Side-chain replacements in a minibinder against the toxin YdcE

The target was the programmed cell death toxin YdcE from Campylobacterales.

Target sequence: MIQQGETYLVDFAKKYQSEFGKIRPAVVLQNDFFNRALEISQYQSVLVVPLSTQNIQTEYKIEIEPRDNLKEKSFIVANWLYTLDLRRIQKEKGVITKLSKDELHQLKEKICALI

Starting binder sequence: GREMIERIAGLLAKGMSPKPRRRFEAVLRRTAKAAAKLSPEEGLELMRRTLKRIFKRFLNEDNEDPEQ

All structures and binding outcomes described here were computed, and none was measured experimentally.

Step 1 changed Phe58 to Tyr in binder helix 3. Interaction with the target was predicted to be favoured, and the variant became the running best. Both rings lay against target Gln30 and Phe34, although tyrosine lost the contact with Leu47. Backbone hydrogen bonding to target Asn31 thinned, while binder Glu64 reached target Phe33. This mixed exchange did not clearly explain the gain.

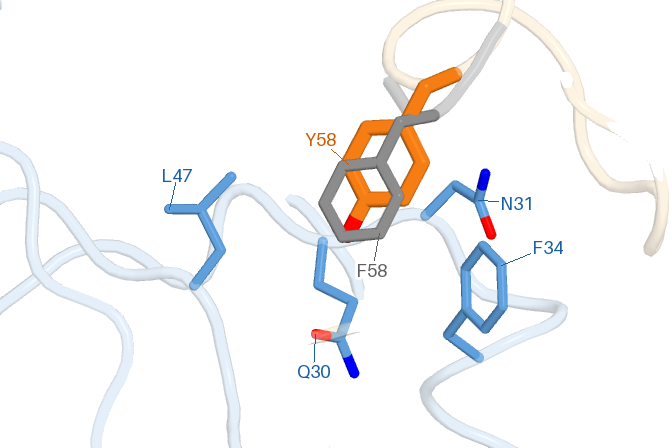
Phe58 to Tyr, with the old side chain in gray, the new in orange, and target Gln30, Asn31, Phe34 and Leu47 in blue. Only one of the repeated predictions is pictured each time, with dashes for its possible hydrogen bonds; the text counts only contacts that most of the models share.

Step 2 changed Gly15 to Ala in helix 1. Predicted binding paralleled that of the running best, which was retained. Like glycine, alanine only grazed the target around Gln30, Ser45 and Thr83, suggesting that a methyl group was too short to pack there.

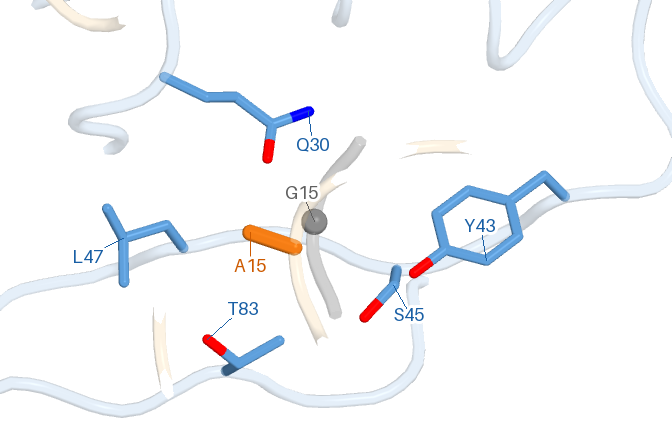
Gly15 to Ala, with target Gln30, Tyr43, Ser45, Leu47 and Thr83.

Step 3 changed Lys56 to Leu in helix 3. Predicted binding moved downward, and lysine was kept. Either side chain rested against target Cys112, so the contacts did not account for the decline.

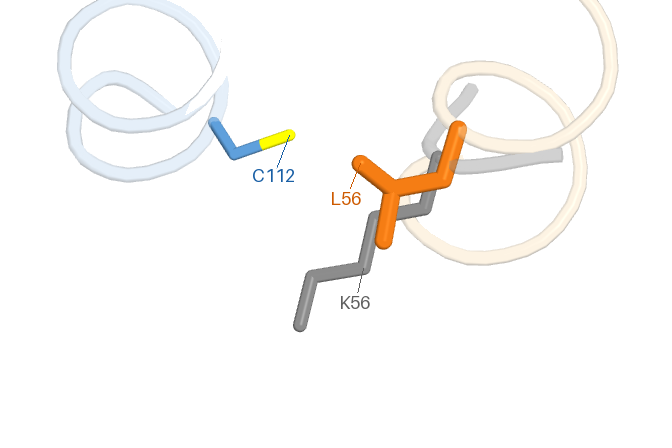
Lys56 to Leu, with target Cys112.

Step 4 combined Lys14 to His in helix 1 with Leu59 to Gln in helix 3. Benchmarked against the running best, the variant ranked far lower for predicted binding and was dropped. It could not be placed reliably on the target. Lys14 had packed against target Thr83 and hydrogen-bonded to its backbone, while Leu59 had lain against target Leu29 and Lys108. Shortening the first side chain or making the second polar could each have been responsible.

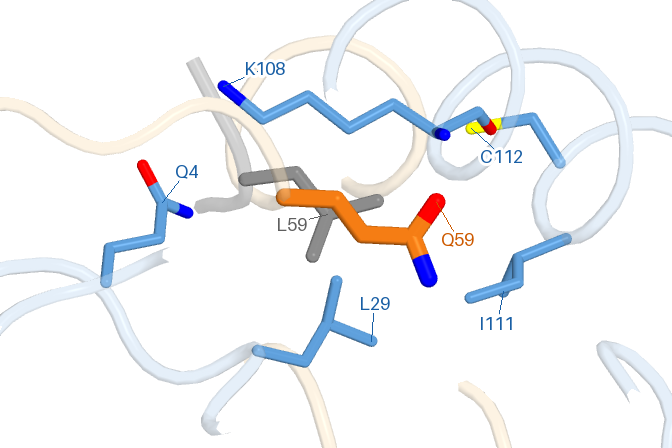
Leu59 to Gln, laid onto the earlier pose, with target Gln4, Leu29, Lys108, Ile111 and Cys112.

Step 5 changed Lys14 to Tyr alone. Interaction was predicted to be strongly disfavoured, and lysine stayed. No dependable binding arrangement emerged, perhaps because a rigid ring could not reproduce the flexible lysine's reach to the backbone of target Thr83.

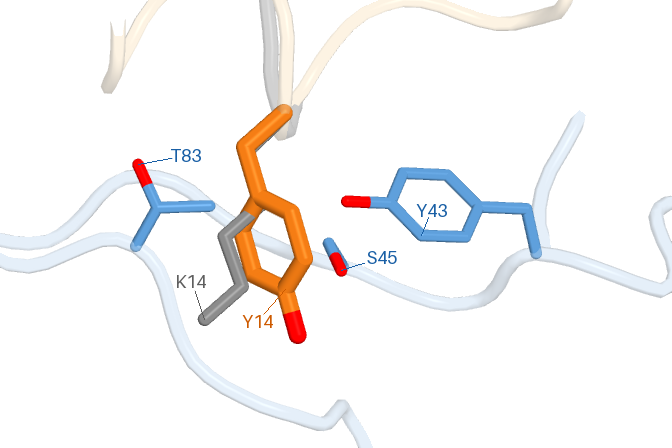
Lys14 to Tyr, with target Tyr43, Ser45 and Thr83.

Step 6 combined Ser17 to Pro, in the loop after helix 1, with Phe55 to Leu and Arg57 to Gln in helix 3. The variant outperformed the running best in predicted binding and replaced it. Proline settled against target Phe34, which serine had only brushed. Leucine preserved the nonpolar contacts with target Ile111, Cys112 and Ile115, and position 57 remained peripheral. Binder Met4 and Ile5 also reached target Ile115, and Arg7 gained a hydrogen bond to the backbone of target Asn79. No single replacement could be credited.

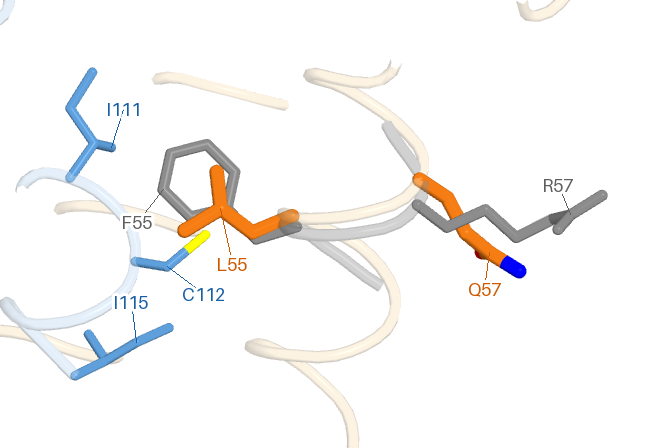
Phe55 to Leu and Arg57 to Gln, with target Ile111, Cys112 and Ile115.

Step 7 changed Leu59 to Phe. Predicted binding moved in neither direction, so leucine remained. The ring kept the packing against target Leu29, Lys108 and Ile111 and added Cys112, but a backbone hydrogen bond to target Gln4 disappeared. The site appeared to accept either hydrophobic side chain.

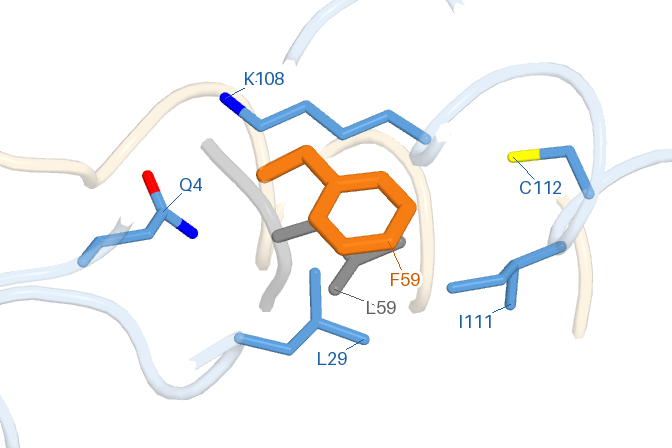
Leu59 to Phe, with target Gln4, Leu29, Lys108, Ile111 and Cys112.

Step 8 changed Lys52 to Asp in helix 3. The variant ranked far below the running best for computed binding and was discarded. Its position on the target was uncertain. Lysine had packed against Ile115, the last residue of the target chain, and hydrogen-bonded to its backbone. Aspartate could not donate that bond and may have been repelled by the terminal carboxylate.

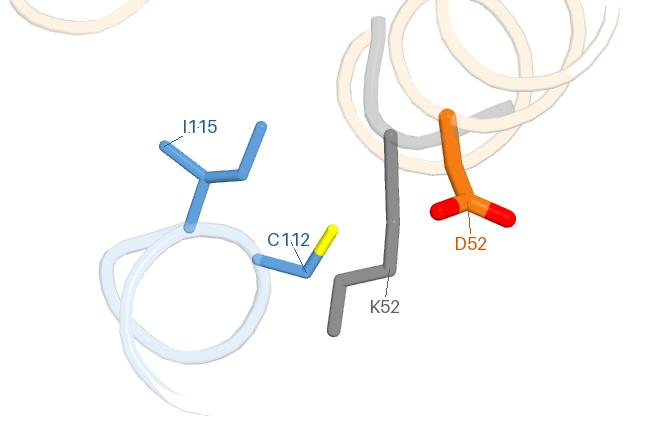
Lys52 to Asp, laid onto the earlier pose, with target Cys112 and Ile115.

Step 9 changed Glu61 to Ser in the loop after helix 3. The modelled interaction was favoured, and the replacement was carried forward. Glutamate had skimmed target Asp32, whereas serine sat against target Asn31. Both the new contact and the removal of a negative charge near an acidic residue plausibly helped.

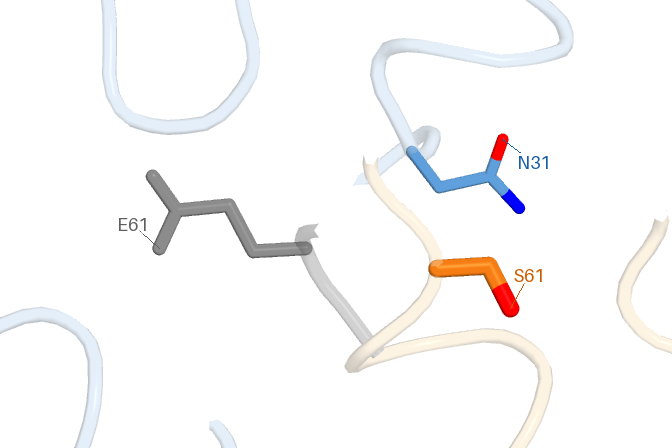
Glu61 to Ser, with the old binder laid onto the new pose beside target Asn31.

Step 10 changed Tyr58 to Phe, restoring the starting residue. The variant underperformed the running best in predicted binding, and tyrosine stayed. Phenylalanine still lay against target Gln30, Phe34 and Leu47, but lacked the hydrogen bond that tyrosine by then made to Gln30. Binder Met16 also lost contact with target Phe34. Together with step 1, this suggested that the hydroxyl suited this partly polar site.

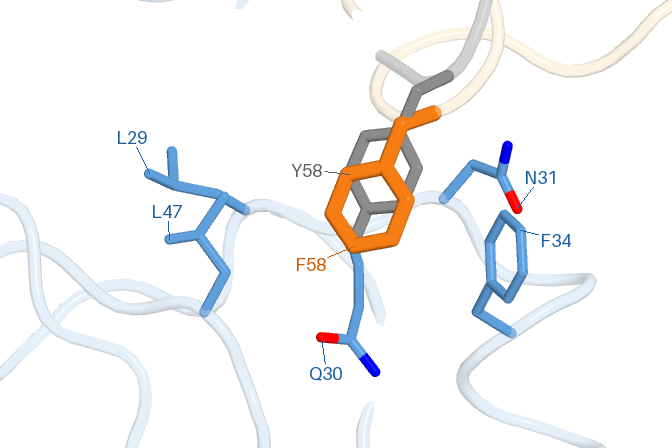
Tyr58 to Phe, with target Leu29, Gln30, Asn31, Phe34 and Leu47.

Step 11 combined Ser61 to Asp and Asn63 to Asp in the loop after helix 3. The direction of predicted binding was downward, and neither was kept. Position 61 loosened from target Asn31, and position 63 lost its hydrogen bond to target Arg36. Added negative charge near target Asp32 was a possible cause, although the two replacements were not separated.

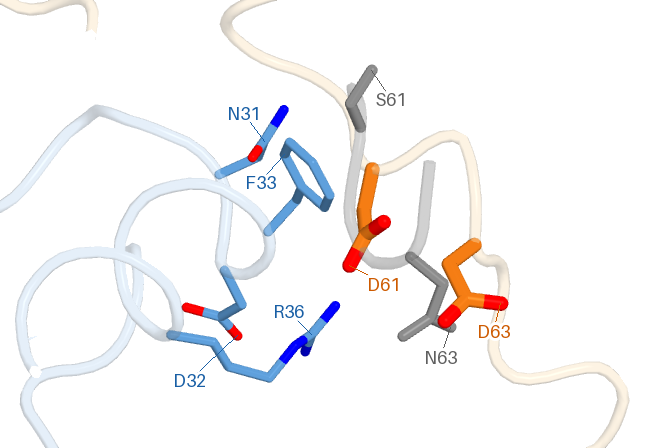
Ser61 to Asp and Asn63 to Asp, with target Asn31, Asp32, Phe33 and Arg36.

Step 12 combined Tyr58 to Ser with the loop replacements Asn63 to Glu and Glu64 to Ile. Against the running best, the variant ranked lower for predicted binding and was set aside. Serine kept the backbone hydrogen bond to target Asn31 but none of the ring's packing. Glu63 lost the bond to target Arg36, and Ile64 found no lasting partner. Removal of the ring probably contributed, but its share was unknown.

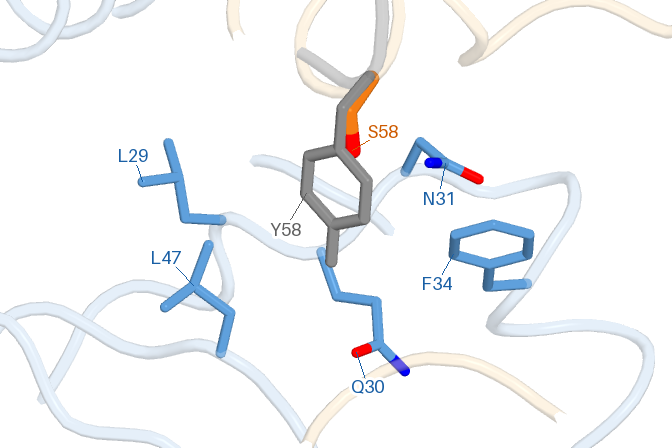
Tyr58 to Ser, with target Leu29, Gln30, Asn31, Phe34 and Leu47.

Step 13 combined Leu11 to Tyr in helix 1, Arg48 to Tyr in helix 3 and Asn63 to Leu. Interaction was predicted to be heavily disfavoured, and none was adopted. No trustworthy complex was obtained. Leu11 had fitted against target Leu81, Tyr82 and Thr83, Arg48 had touched target Ile115, and Asn63 had bonded to target Arg36. Crowding by either ring, or loss of that bond, could have contributed.

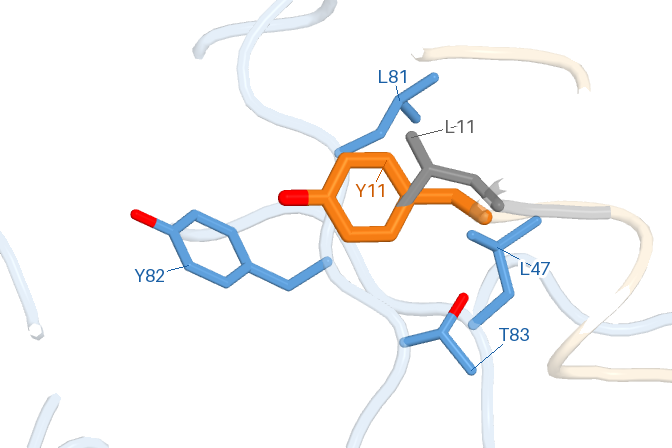
Leu11 to Tyr, with target Leu47, Leu81, Tyr82 and Thr83.

Step 14 changed Ser61 to His. Modelled binding paralleled that of the running best, so serine was retained. Histidine kept the contact with target Asn31 and added Phe33, while binder Tyr58 lost its hydrogen bond to target Gln30. Position 61 seemed to tolerate a larger side chain that was not acidic.

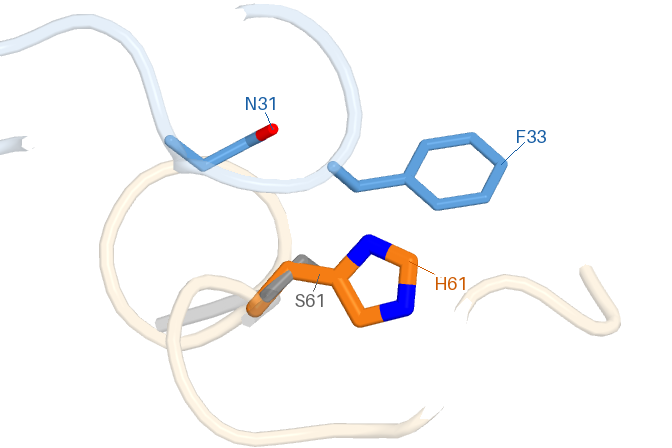
Ser61 to His, with target Asn31 and Phe33.

Step 15 changed Arg7 to Asp in helix 1. Predicted binding shifted downward, and arginine was kept. Arginine had hydrogen-bonded to the backbone of target Asn79 and Leu81, whereas aspartate made no persistent contact, presumably being too short and unable to donate to carbonyl groups. Binder Met4 and Ile5 also parted from target Ile115.

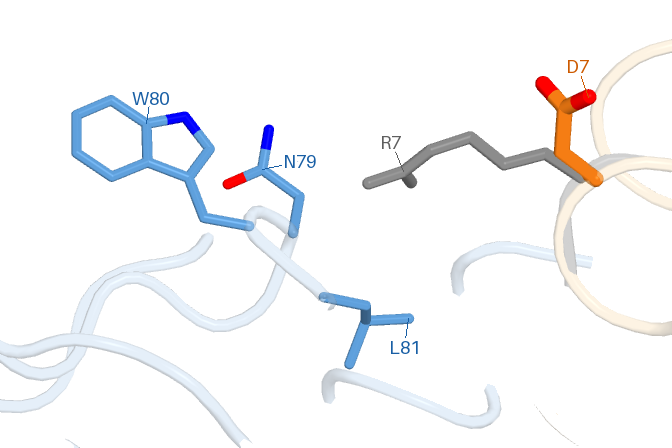
Arg7 to Asp, with target Asn79, Trp80 and Leu81.

Step 16 changed Leu55 to Glu. The variant ranked far beneath the running best for predicted binding and was rejected. It adopted no reliable position on the target. Leucine had covered target Ile111, Cys112 and Ile115, a nonpolar patch where burying a carboxylate would probably be costly.

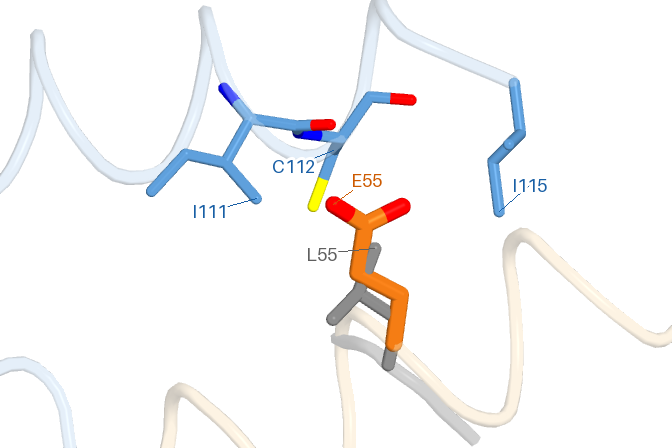
Leu55 to Glu, laid onto the earlier pose, with target Ile111, Cys112 and Ile115.

Step 17 changed Asp62 to Glu in the loop after helix 3. Interaction was predicted to be essentially unaffected, and aspartate remained. Its backbone had hydrogen-bonded to target Phe33 and Arg36, but its charge lay close to target Asp32. Glutamate made only glancing contact with these residues, so lost bonds and eased repulsion may have cancelled.

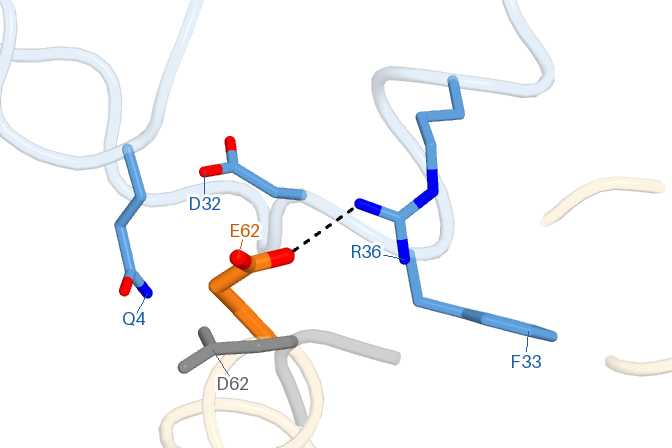
Asp62 to Glu, with target Gln4, Asp32, Phe33 and Arg36.

Step 18 combined Gly15 to Gln and Glu64 to Phe. The variant outperformed the running best in predicted binding, and both replacements were kept. Glutamine packed against target Gln30, Phe34 and Ser45, which glycine had scarcely reached. Phenylalanine met the rings of target Phe33 and Phe34, whereas glutamate had only brushed Phe33. The added packing apparently outweighed lost hydrogen bonds to target Gln30 and Lys108, although neither replacement was tested alone.

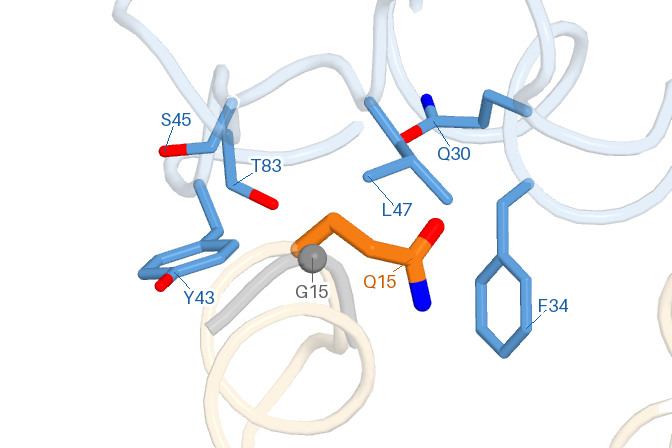
Gly15 to Gln, with target Gln30, Phe34, Tyr43, Ser45, Leu47 and Thr83.

The best design overall carried Gly15 to Gln, Ser17 to Pro, Phe55 to Leu, Arg57 to Gln, Phe58 to Tyr, Glu61 to Ser and Glu64 to Phe. It ranked far above the start for predicted binding, with a confidently modelled interface.

Final binder sequence: GREMIERIAGLLAKQMPPKPRRRFEAVLRRTAKAAAKLSPEEGLELMRRTLKRILKQYLNSDNFDPEQ

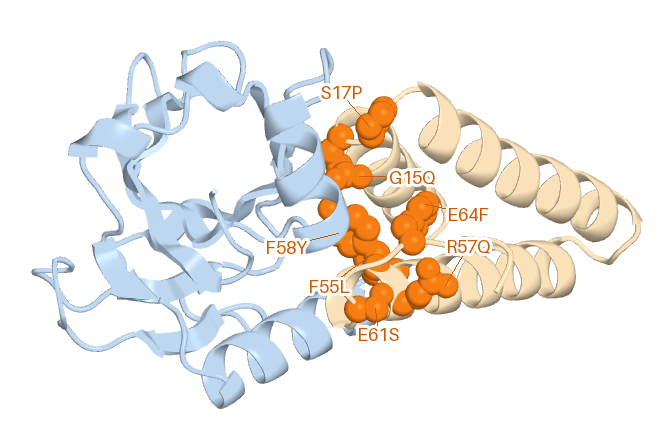
The final complex, with the target in pale blue, the binder in pale orange and side chains that differ from the start as orange spheres.

In binder helix 1, the predictions favoured long hydrogen-bond donors, Arg7 and Lys14, facing the target backbone at Asn79, Leu81 and Thr83, with Leu11 packed between them. In helix 3, they favoured lysine at positions 52 and 56, beside target Ile115 and Cys112, and hydrophobic side chains at 55 and 59 over the target surface around Ile111. Tyrosine was preferred at 58, against target Gln30 and Phe34. Further packing around target Phe33 and Phe34 came from binder Gln15, Pro17 and Phe64, each supported only in combination, and serine or histidine suited position 61 beside target Asn31. The predictions argued against acidic residues at binder positions 7, 52, 55 and 61, tyrosine at 14 and leucine at 56.